Designing a minibinder against the ascorbate-specific PTS system EIIA component

The target is the ascorbate-specific PTS system EIIA component from Amedibacillus dolichus.

Target sequence: MLDDILTQESVQYIECVESWKEAVVICIQPLIDQGKVDCEYISAVNRNIERYGSNFVIYPYIILPHARPEQGVKENAVSILLTKTPFHFDDNKTPVRLVIVMAPMDSKSHLQILKEISGMLYDRNSNQSIMESKSKGQLYQKIRERIGKEVK

Starting minibinder: MSRKEQARIMLVKMIRPAALVLGVDSDFDLVDELFPNGELTFGDVTITREELREELEEYERRNQ

Predicted complex (target, then binder):
């Protein structure tokens, strides 16, 4: 699934952001441009981050924000944003560099995307390698290399 | 930390926000749905449903 829905356009590398809200907008925008989510999804994700905070931190520097399918999801989607300079998450203390937004269409897709992201990220050396990326192209290549692992 | 331990921890970290967003009654219900056949394999690592349930119990004890 992840290898089908992840696109070069939805993998981004930038220098920095001024706030976590800016990071969310930047990360989700390609999905809006592709018609995969409505702009309502940005608002829904922002509300969930404000409500659930650091529960979206899945690994140091890495967050996995998302919202419910009925809140603007049209197609299963994932978008990834890496920043060179860390920004602080909602508590103004937790540093973040890698934002993975998922937009599942239903509960089954939600669980399948979680399984595949887990397979991509469970290894500490792989996570460090991803965060050491210095360009969009390098980031995309490293992510694609990890998506191929089977999840049974 | 072994790759098996890393995978268990990552799955717990993934389950928590998913349970909150979906509004399920128990995080353990998502564990059961993730493991319809009793186990998951990531590359050379296999995790059983029971192993993940135990990890989740420990996480909740430590972190609320």
């Amino acid at each position: 699934m992840l290898d089908d829905i992840l696109t070069q356009e939805s993998v981004q590398y930038i220098e920095c952001v001024e706030s976590w809200k800016e990071a969310v907008v930047i990360c989700i925008q390609p999905l809006i441009d592709q018609g995969k989510v409505d702009c309502e999804y940005i608002s829904a994700v922002n509300r969930n981050i404000e409500r659930y905070g650091s529960n979206f931190v899945i690994y140091p520097y890495i967050i996995l924000p998302h919202a419910r399918p009925e809140q603007g999801v049209k197609e299963n989607a994932v978008s990834i944003l890496l920043t060179k300079t860390p920004f602080h998450f909602d508590d103004n203390k937790t540093p973040v560099r890698l934002v993975i937004v998922m937009a599942p269409m239903d509960s089954k897709s939600h669980l399948q995307i979680l399984k595949e992201i887990s397979g991509m990220l469970y290894d500490r050396n792989s996570n460090q390698s991803i965060m050491e990326s210095k360009s969009k192209g390098q980031l995309y290549q490293k992510i694609r290399e990890r998506i191929g692992k089977e999840v049974k | 930390m072994s790759r098996k331990e890393q995978a268990r921890i990552m799955l717990v970290k993934m389950i928590r926000p998913a349970a909150l967003v979906l509004g399920v009654d128990s995080d353990f219900d998502l564990v059961d749905e993730l493991f319809p056949n009793g186990e998951l394999t990531f590359g050379d690592v296999t995790i059983t449903r029971e192993e993940l349930r135990e990890e989740l119990e420990e996480y909740e004890r430590r972190n609320q």

All structures here are computed, and every effect on binding is a prediction that no experiment has checked.

1. The first mutant carries p.Met10Leu in the binder's first helix and p.Leu40Ile in its first strand. Met10 lies against the target's Ile58, Tyr59, Leu121 and Tyr122, and Leu40 against Lys115. The mutant ranks higher and becomes the running best. Leu10 trades Tyr59 for Ser118, while Ile40 keeps Lys115. Leucine may fit this largely hydrophobic patch more neatly than flexible methionine, though either substitution could be responsible.

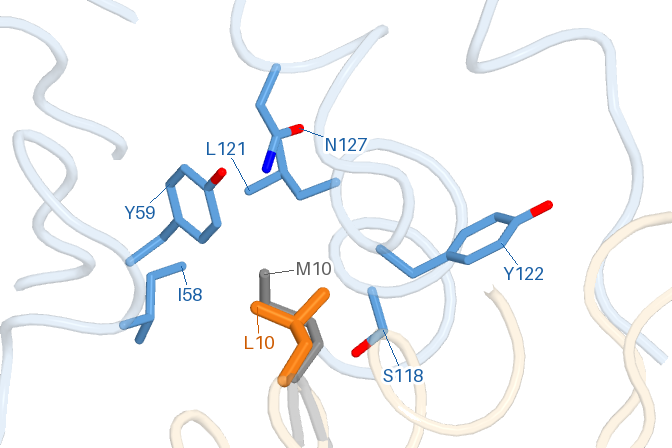
The p.Met10Leu site with Ile58, Tyr59, Ser118, Leu121 and Tyr122, showing the old side chain in gray, the new in orange and target residues in blue. These views use one predicted model apiece and draw its polar contacts as dashes; a bond that most other predictions lack is treated as absent in the text.

2. Next come p.Ala7Pro and p.Val21Ile, both in the first helix. Ala7 touches the target's Tyr122; Val21 sits against Phe56, His66, Ala67 and Arg68, with a backbone hydrogen bond to Arg68. This pair ranks lower. Ile21 additionally reaches Asn48 and Tyr52, and Pro7 keeps Tyr122, but the binder's Gln6, Leu11 and Pro17 lose interactions. Proline may disturb the helix, or isoleucine may shift its seating.

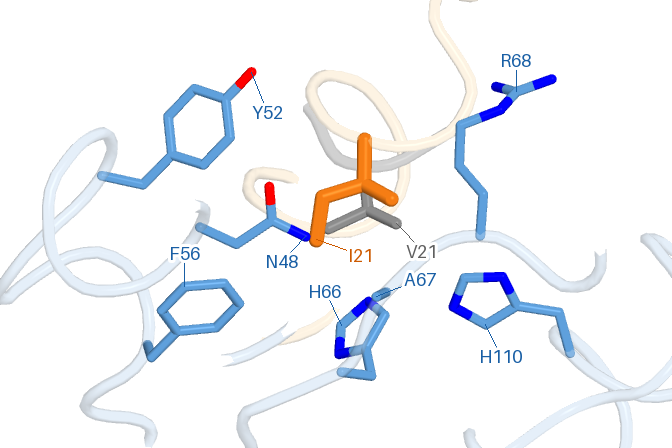
A close-up of p.Val21Ile with target residues Asn48, Tyr52, Phe56, His66, Ala67 and Arg68.

3. This mutant combines p.Pro17Ile with p.Leu30Ala. Pro17 rests on the target's Asn55 and Phe56, while Leu30, in the second helix, only grazes Leu111. It ranks below the running best. Ile17 adds His66, but the binder loses contacts with Ser118 and Val21's hydrogen bond to Arg68. The branched side chain may nudge the first helix, or Ala30 may give the fold less support.

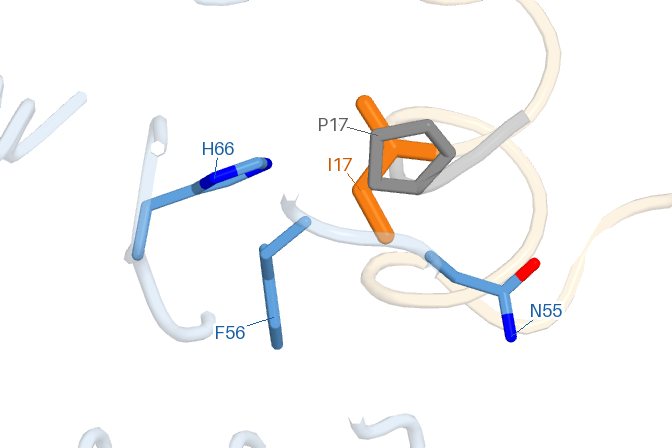
Target residues Asn55, Phe56 and His66 around p.Pro17Ile.

4. Two neighbors change in p.Val21Gln and p.Leu22Ile. Val21 occupies the target's patch around Phe56, Leu22 touches His110, and both backbones bond to Arg68. The result is a lower rank. Gln21 hydrogen-bonds to Asn48 and retains only His66 of its old partners. Ile22 reaches Ser107 and His110, but both Arg68 bonds disappear. The new polar contact probably cannot repay those losses.

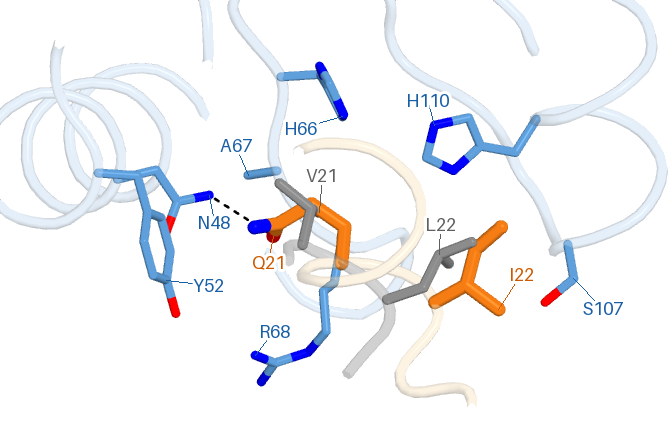
The p.Val21Gln and p.Leu22Ile substitutions with the target's Asn48, His66, Arg68, Ser107 and His110.

5. Here p.Arg16Ile joins p.Val21Pro. Arg16 merely brushes the target's Asn55, whereas Val21 nestles among Phe56, His66, Ala67 and Arg68. The mutant ranks far lower. Ile16 finds no lasting partner, and Pro21 keeps the backbone bond to Arg68 but none of valine's packing. That loss is a plausible cause, perhaps compounded by proline straining the helix.

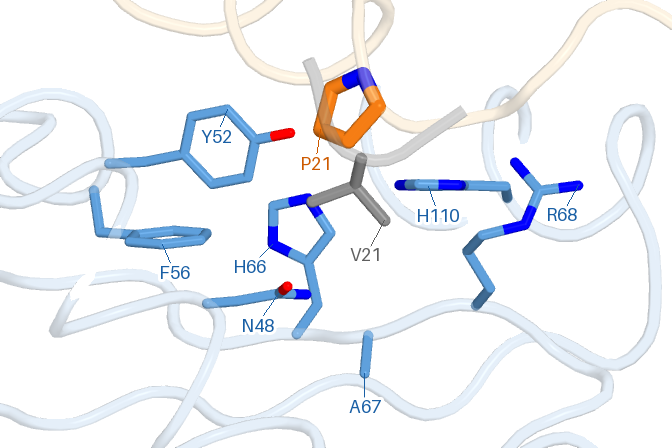
The p.Val21Pro site beside the target's Phe56, His66, Ala67 and Arg68.

6. The substitutions p.Leu10Ile and p.Leu20Gln alter separate patches. Leu10 meets the target's Ile58, Ser118, Leu121 and Tyr122; Leu20 lies along Tyr52 and Asn55. Together they rank lower. Gln20 stays on Tyr52 and hydrogen-bonds to Asn55, while Ile10 loses Ile58 and Ser118. Isoleucine branches closer to the backbone than leucine, so shape may matter here as well as hydrophobicity.

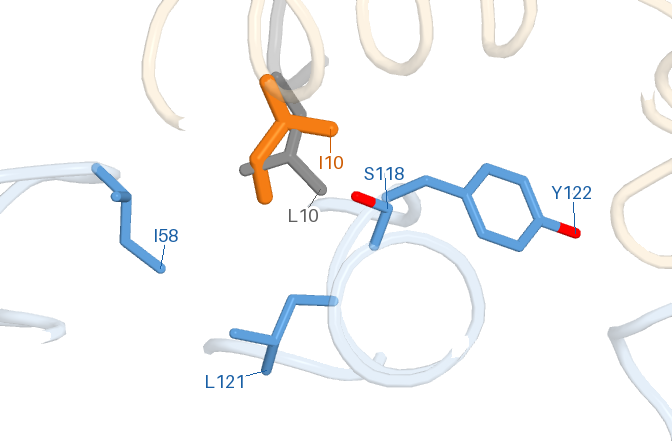
Target residues Ile58, Ser118, Leu121 and Tyr122 around p.Leu10Ile.

7. With p.Leu30Asn and p.Thr41His, the changes move to the second helix and first strand. Leu30 scarcely meets the target's Leu111, and Thr41 bonds backbone to backbone with Lys152. The design ranks much lower. Asn30 now touches Leu111, and His41 keeps the bond and leans on Lys152, although Ile40 loses Lys115. These contacts hardly explain so large a drop; Leu30 may help hold the binder together.

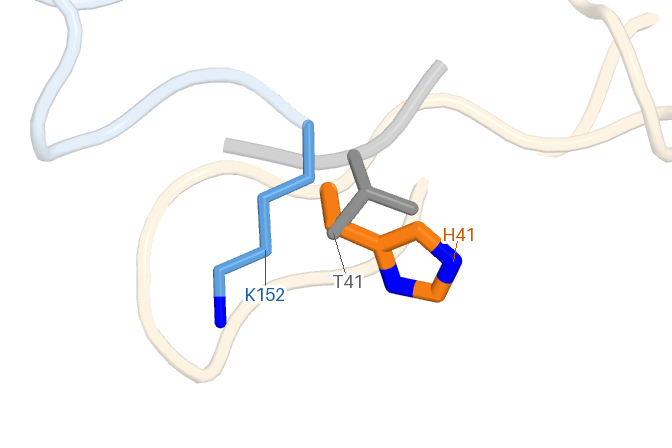
A close-up of p.Thr41His with the target's Lys152.

8. This mutant pairs p.Leu10His with p.Ala18Ser. Leu10 covers the target's patch between Ile58 and Tyr122, and Ala18 touches His110. It ranks lower than the running best. Ser18 hydrogen-bonds to His110, and His10 to the backbone of Ser118, but His10 lets go of Ile58 and the binder's Gln6 loses its bond to Arg124. A polar ring may be a poor match for leucine's greasy surroundings.

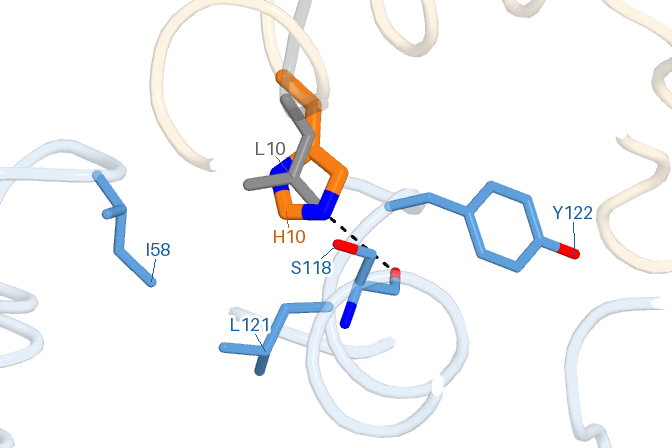
The p.Leu10His site with target residues Ile58, Ser118, Leu121 and Tyr122.

9. Now p.Met14Tyr accompanies p.Leu22Ala. Met14 reaches among the target's Ile58, Leu114, Ile117 and Ser118, while Leu22 touches His110 and bonds to Arg68 through its backbone. The mutant ranks far lower. Its position on the target cannot be modeled reliably, so the new contacts are unknown. A rigid tyrosine ring may not fit where methionine bends, and alanine would offer His110 less surface.

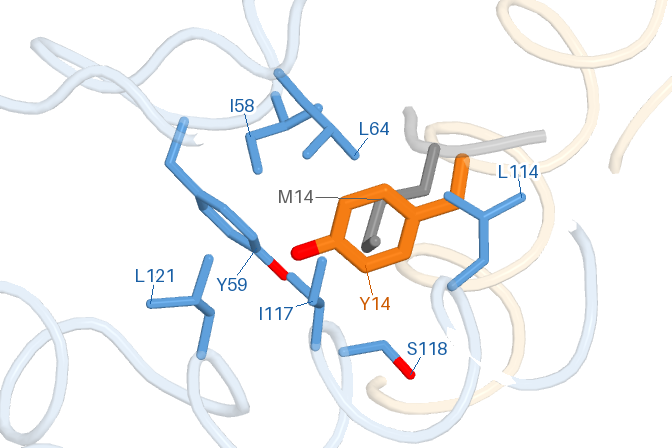
The p.Met14Tyr site with the target's Ile58, Leu114, Ile117 and Ser118.

10. The substitution p.Ala18Ser returns, this time with p.Phe42Tyr. Ala18 touches the target's His110, and Phe42, in the first strand, lies across Ser118, Gly119, Tyr122 and Val151. This combination ranks higher and is the new running best. Ser18 again bonds to His110. Tyr42 preserves the ring's contacts and adds hydrogen bonds to Ser118 and, through backbone, to Tyr122. Adding polar bonds while keeping the packing probably helps, though neither substitution is tested alone.

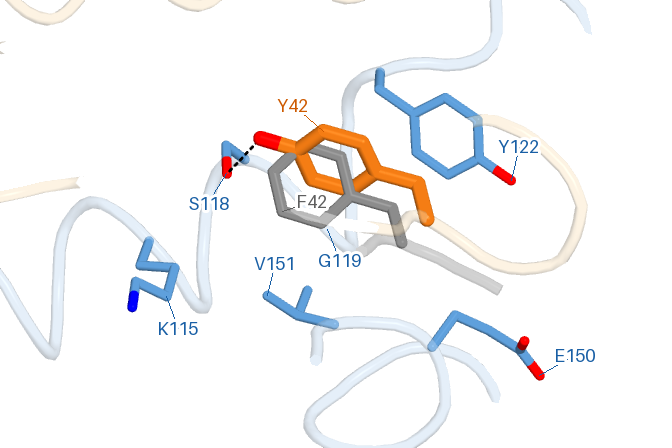
Target residues Ser118, Gly119, Tyr122 and Val151 around p.Phe42Tyr.

11. Two amides enter with p.Leu10Gln and p.Glu33Asn. Leu10 contacts the target's Ile58, Ser118, Leu121 and Tyr122, and Glu33, in the second helix, rests on Leu111. The mutant ranks much lower. Asn33 keeps Leu111, but Gln10 turns to Tyr59 and bonds to the backbone of Ile58. Leaving the hydrophobic patch probably costs more than that bond returns.

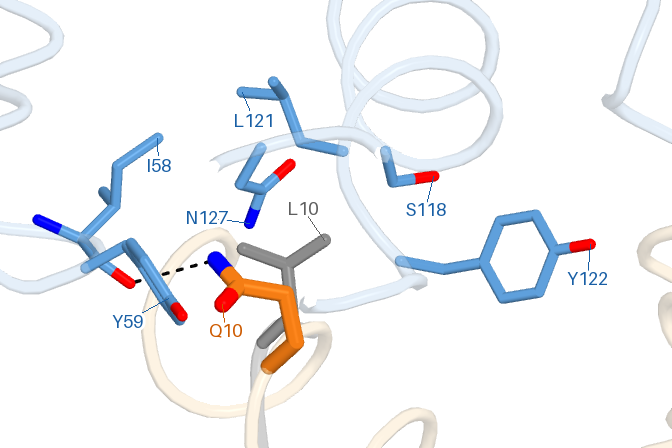
A close-up of p.Leu10Gln with the target's Ile58, Tyr59, Leu121 and Tyr122.

12. Both p.Val21Ala and p.Ile40Val shorten a side chain. Val21 fills the space by the target's Phe56, His66, Ala67 and Arg68, and Ile40 touches Lys115. A far lower rank follows. Ala21 only skims His66, Arg68 and His110, without the backbone bond, and Val40 leaves Lys115 for faint contact with Val151 and Lys152. Both residues seem too small for their sites.

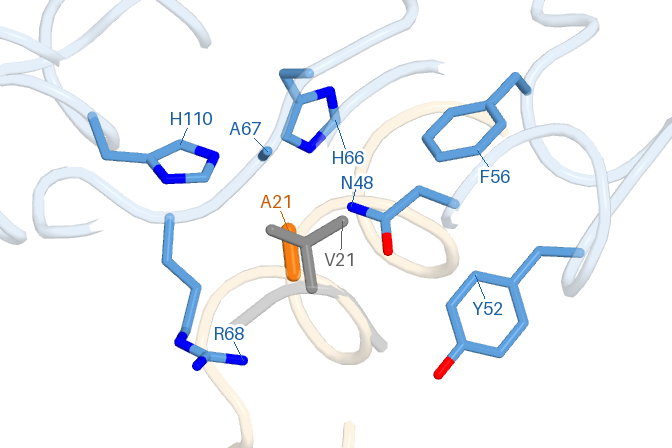
The p.Val21Ala site with target residues Phe56, His66, Ala67, Arg68 and His110.

13. The next mutant has p.Leu10Ala and p.Met14Ile, a helical turn apart. The old residues share the target's Ile58 and Ser118; Leu10 also meets Leu121 and Tyr122, and Met14 meets Leu114 and Ile117. It ranks far below the running best. Ala10 retains only Tyr122, and Ile14 no longer reaches Ile117. The shorter side chains probably leave this hydrophobic surface underfilled.

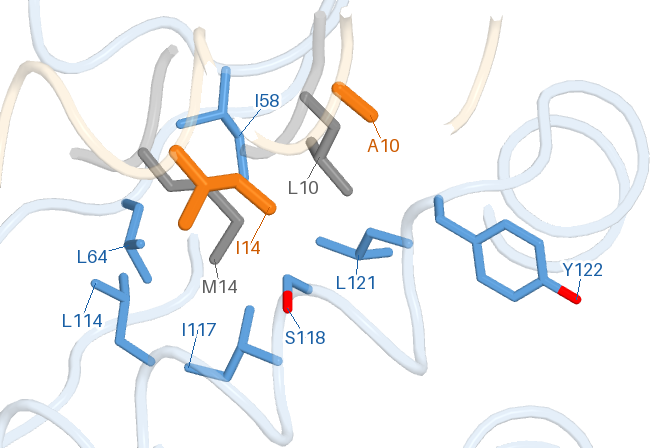
The p.Leu10Ala and p.Met14Ile substitutions with the target's Ile58, Leu114, Ile117, Leu121 and Tyr122.

14. Here the changes are p.Leu34Glu and p.Ile40Met. Leu34, in the second helix, touches the target's Leu111 and has a backbone bond to Lys115, which Ile40 also contacts. The pair ranks much lower. Met40 keeps Lys115, but Glu34 loses the bond and forms no salt bridge, and the binder's Glu33 slips off Leu111. A charge may be unwelcome beside that leucine, though methionine could contribute too.

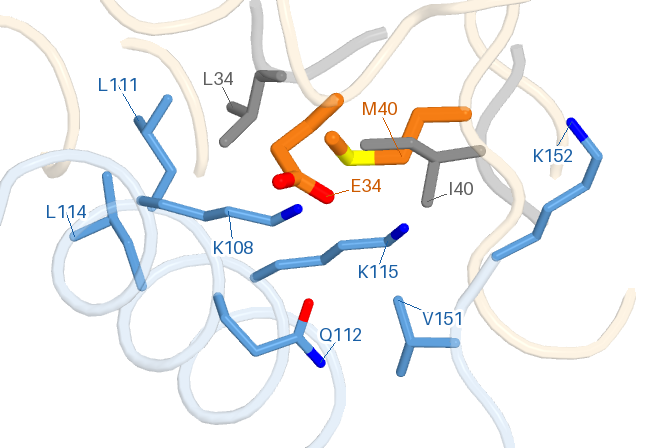
Target residues Leu111 and Lys115 beside p.Leu34Glu and p.Ile40Met.

15. This mutant brings together p.Arg3Thr and p.Pro17Ala in the first helix. Arg3 hydrogen-bonds to the target's Tyr122, and Pro17 rests on Asn55 and Phe56. It ranks higher and takes over as the running best. Thr3 lies against Tyr122, Ala17 keeps only Phe56, and Met14 now reaches Leu64. The contacts alone do not explain the gain. Alanine may let the helix settle better than proline does, while being small enough to avoid crowding.

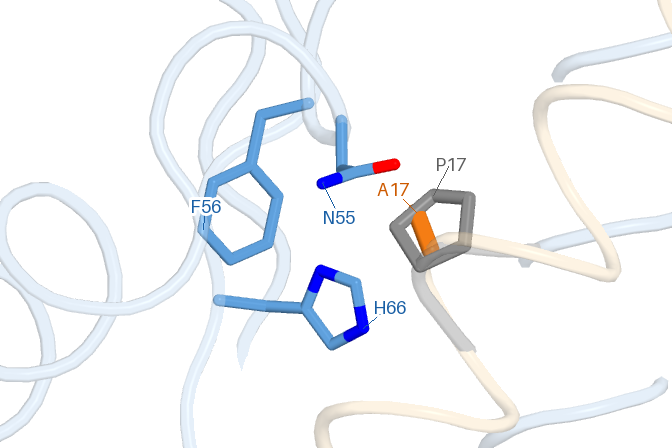
A close-up of p.Pro17Ala with the target's Asn55, Phe56 and His66.

16. The substitutions p.Met14Ile and p.Leu20Trp are tried together. Met14 contacts the target's Ile58, Leu64, Leu114, Ile117 and Ser118, while Leu20 lies along Tyr52 and Asn55 with a backbone bond to Tyr52. The mutant ranks far lower. Ile14 misses Leu64 and Ile117, Trp20 keeps its neighbors but loses the bond, and Ser18 leaves His110. Methionine's reach again seems to matter, although tryptophan's bulk may also displace the helix.

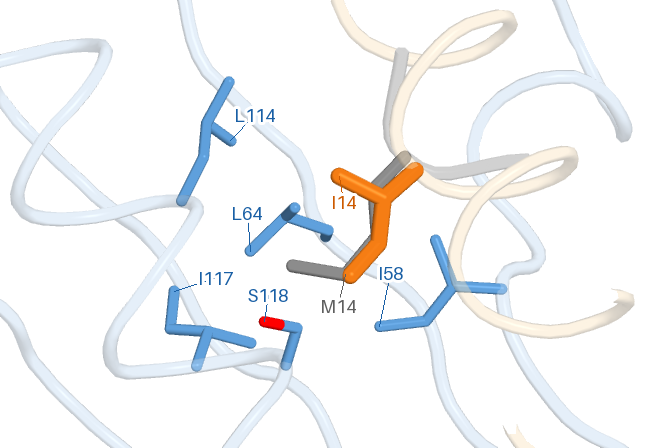
The p.Met14Ile site among target residues Ile58, Leu64, Leu114, Ile117 and Ser118.

The best design overall is mutant 15, carrying p.Arg3Thr, p.Met10Leu, p.Pro17Ala, p.Ala18Ser, p.Leu40Ile and p.Phe42Tyr. It ranks far higher than the starting design, and its interface is predicted with confidence.

Final minibinder: MSTKEQARILLVKMIRASALVLGVDSDFDLVDELFPNGEITYGDVTITREELREELEEYERRNQ

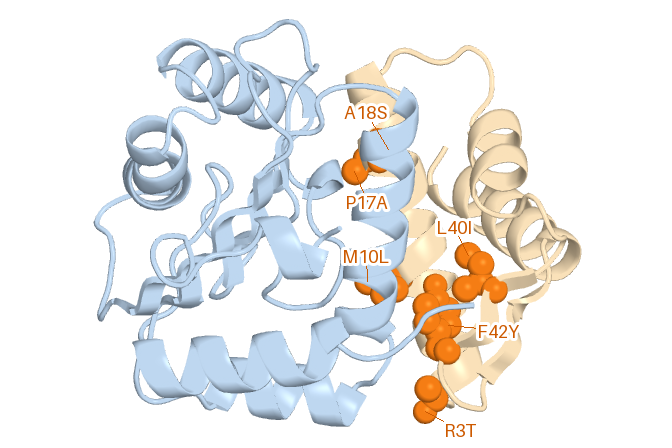
The final complex, with the target pale blue, the binder pale orange and side chains that differ from the start as orange spheres.

The predictions favor a binder whose first helix offers well-fitted hydrophobic side chains: Leu10 for the target's Ile58, Leu121 and Tyr122, the long, flexible Met14 for Leu64, Leu114 and Ile117, and the compact Val21 for Phe56, His66 and Ala67. Binder Leu20 and Leu22 add packing and backbone bonds to Tyr52 and Arg68, while Leu34 and Ile40 meet Lys115. Small residues suit positions 17 and 18, and hydroxyl groups appear useful where they preserve packing, as with Ser18 at the target's His110 and Tyr42 at Ser118.

The predictions disfavor polar or undersized residues at binder positions 10 and 21, isoleucine or tyrosine at 14, a negative charge at 34, new prolines in the first helix, and replacing Leu30 with a small or polar residue. Because the substitutions come in pairs, these preferences are inferences, best supported at positions 10, 14 and 21, where several alternatives all rank lower.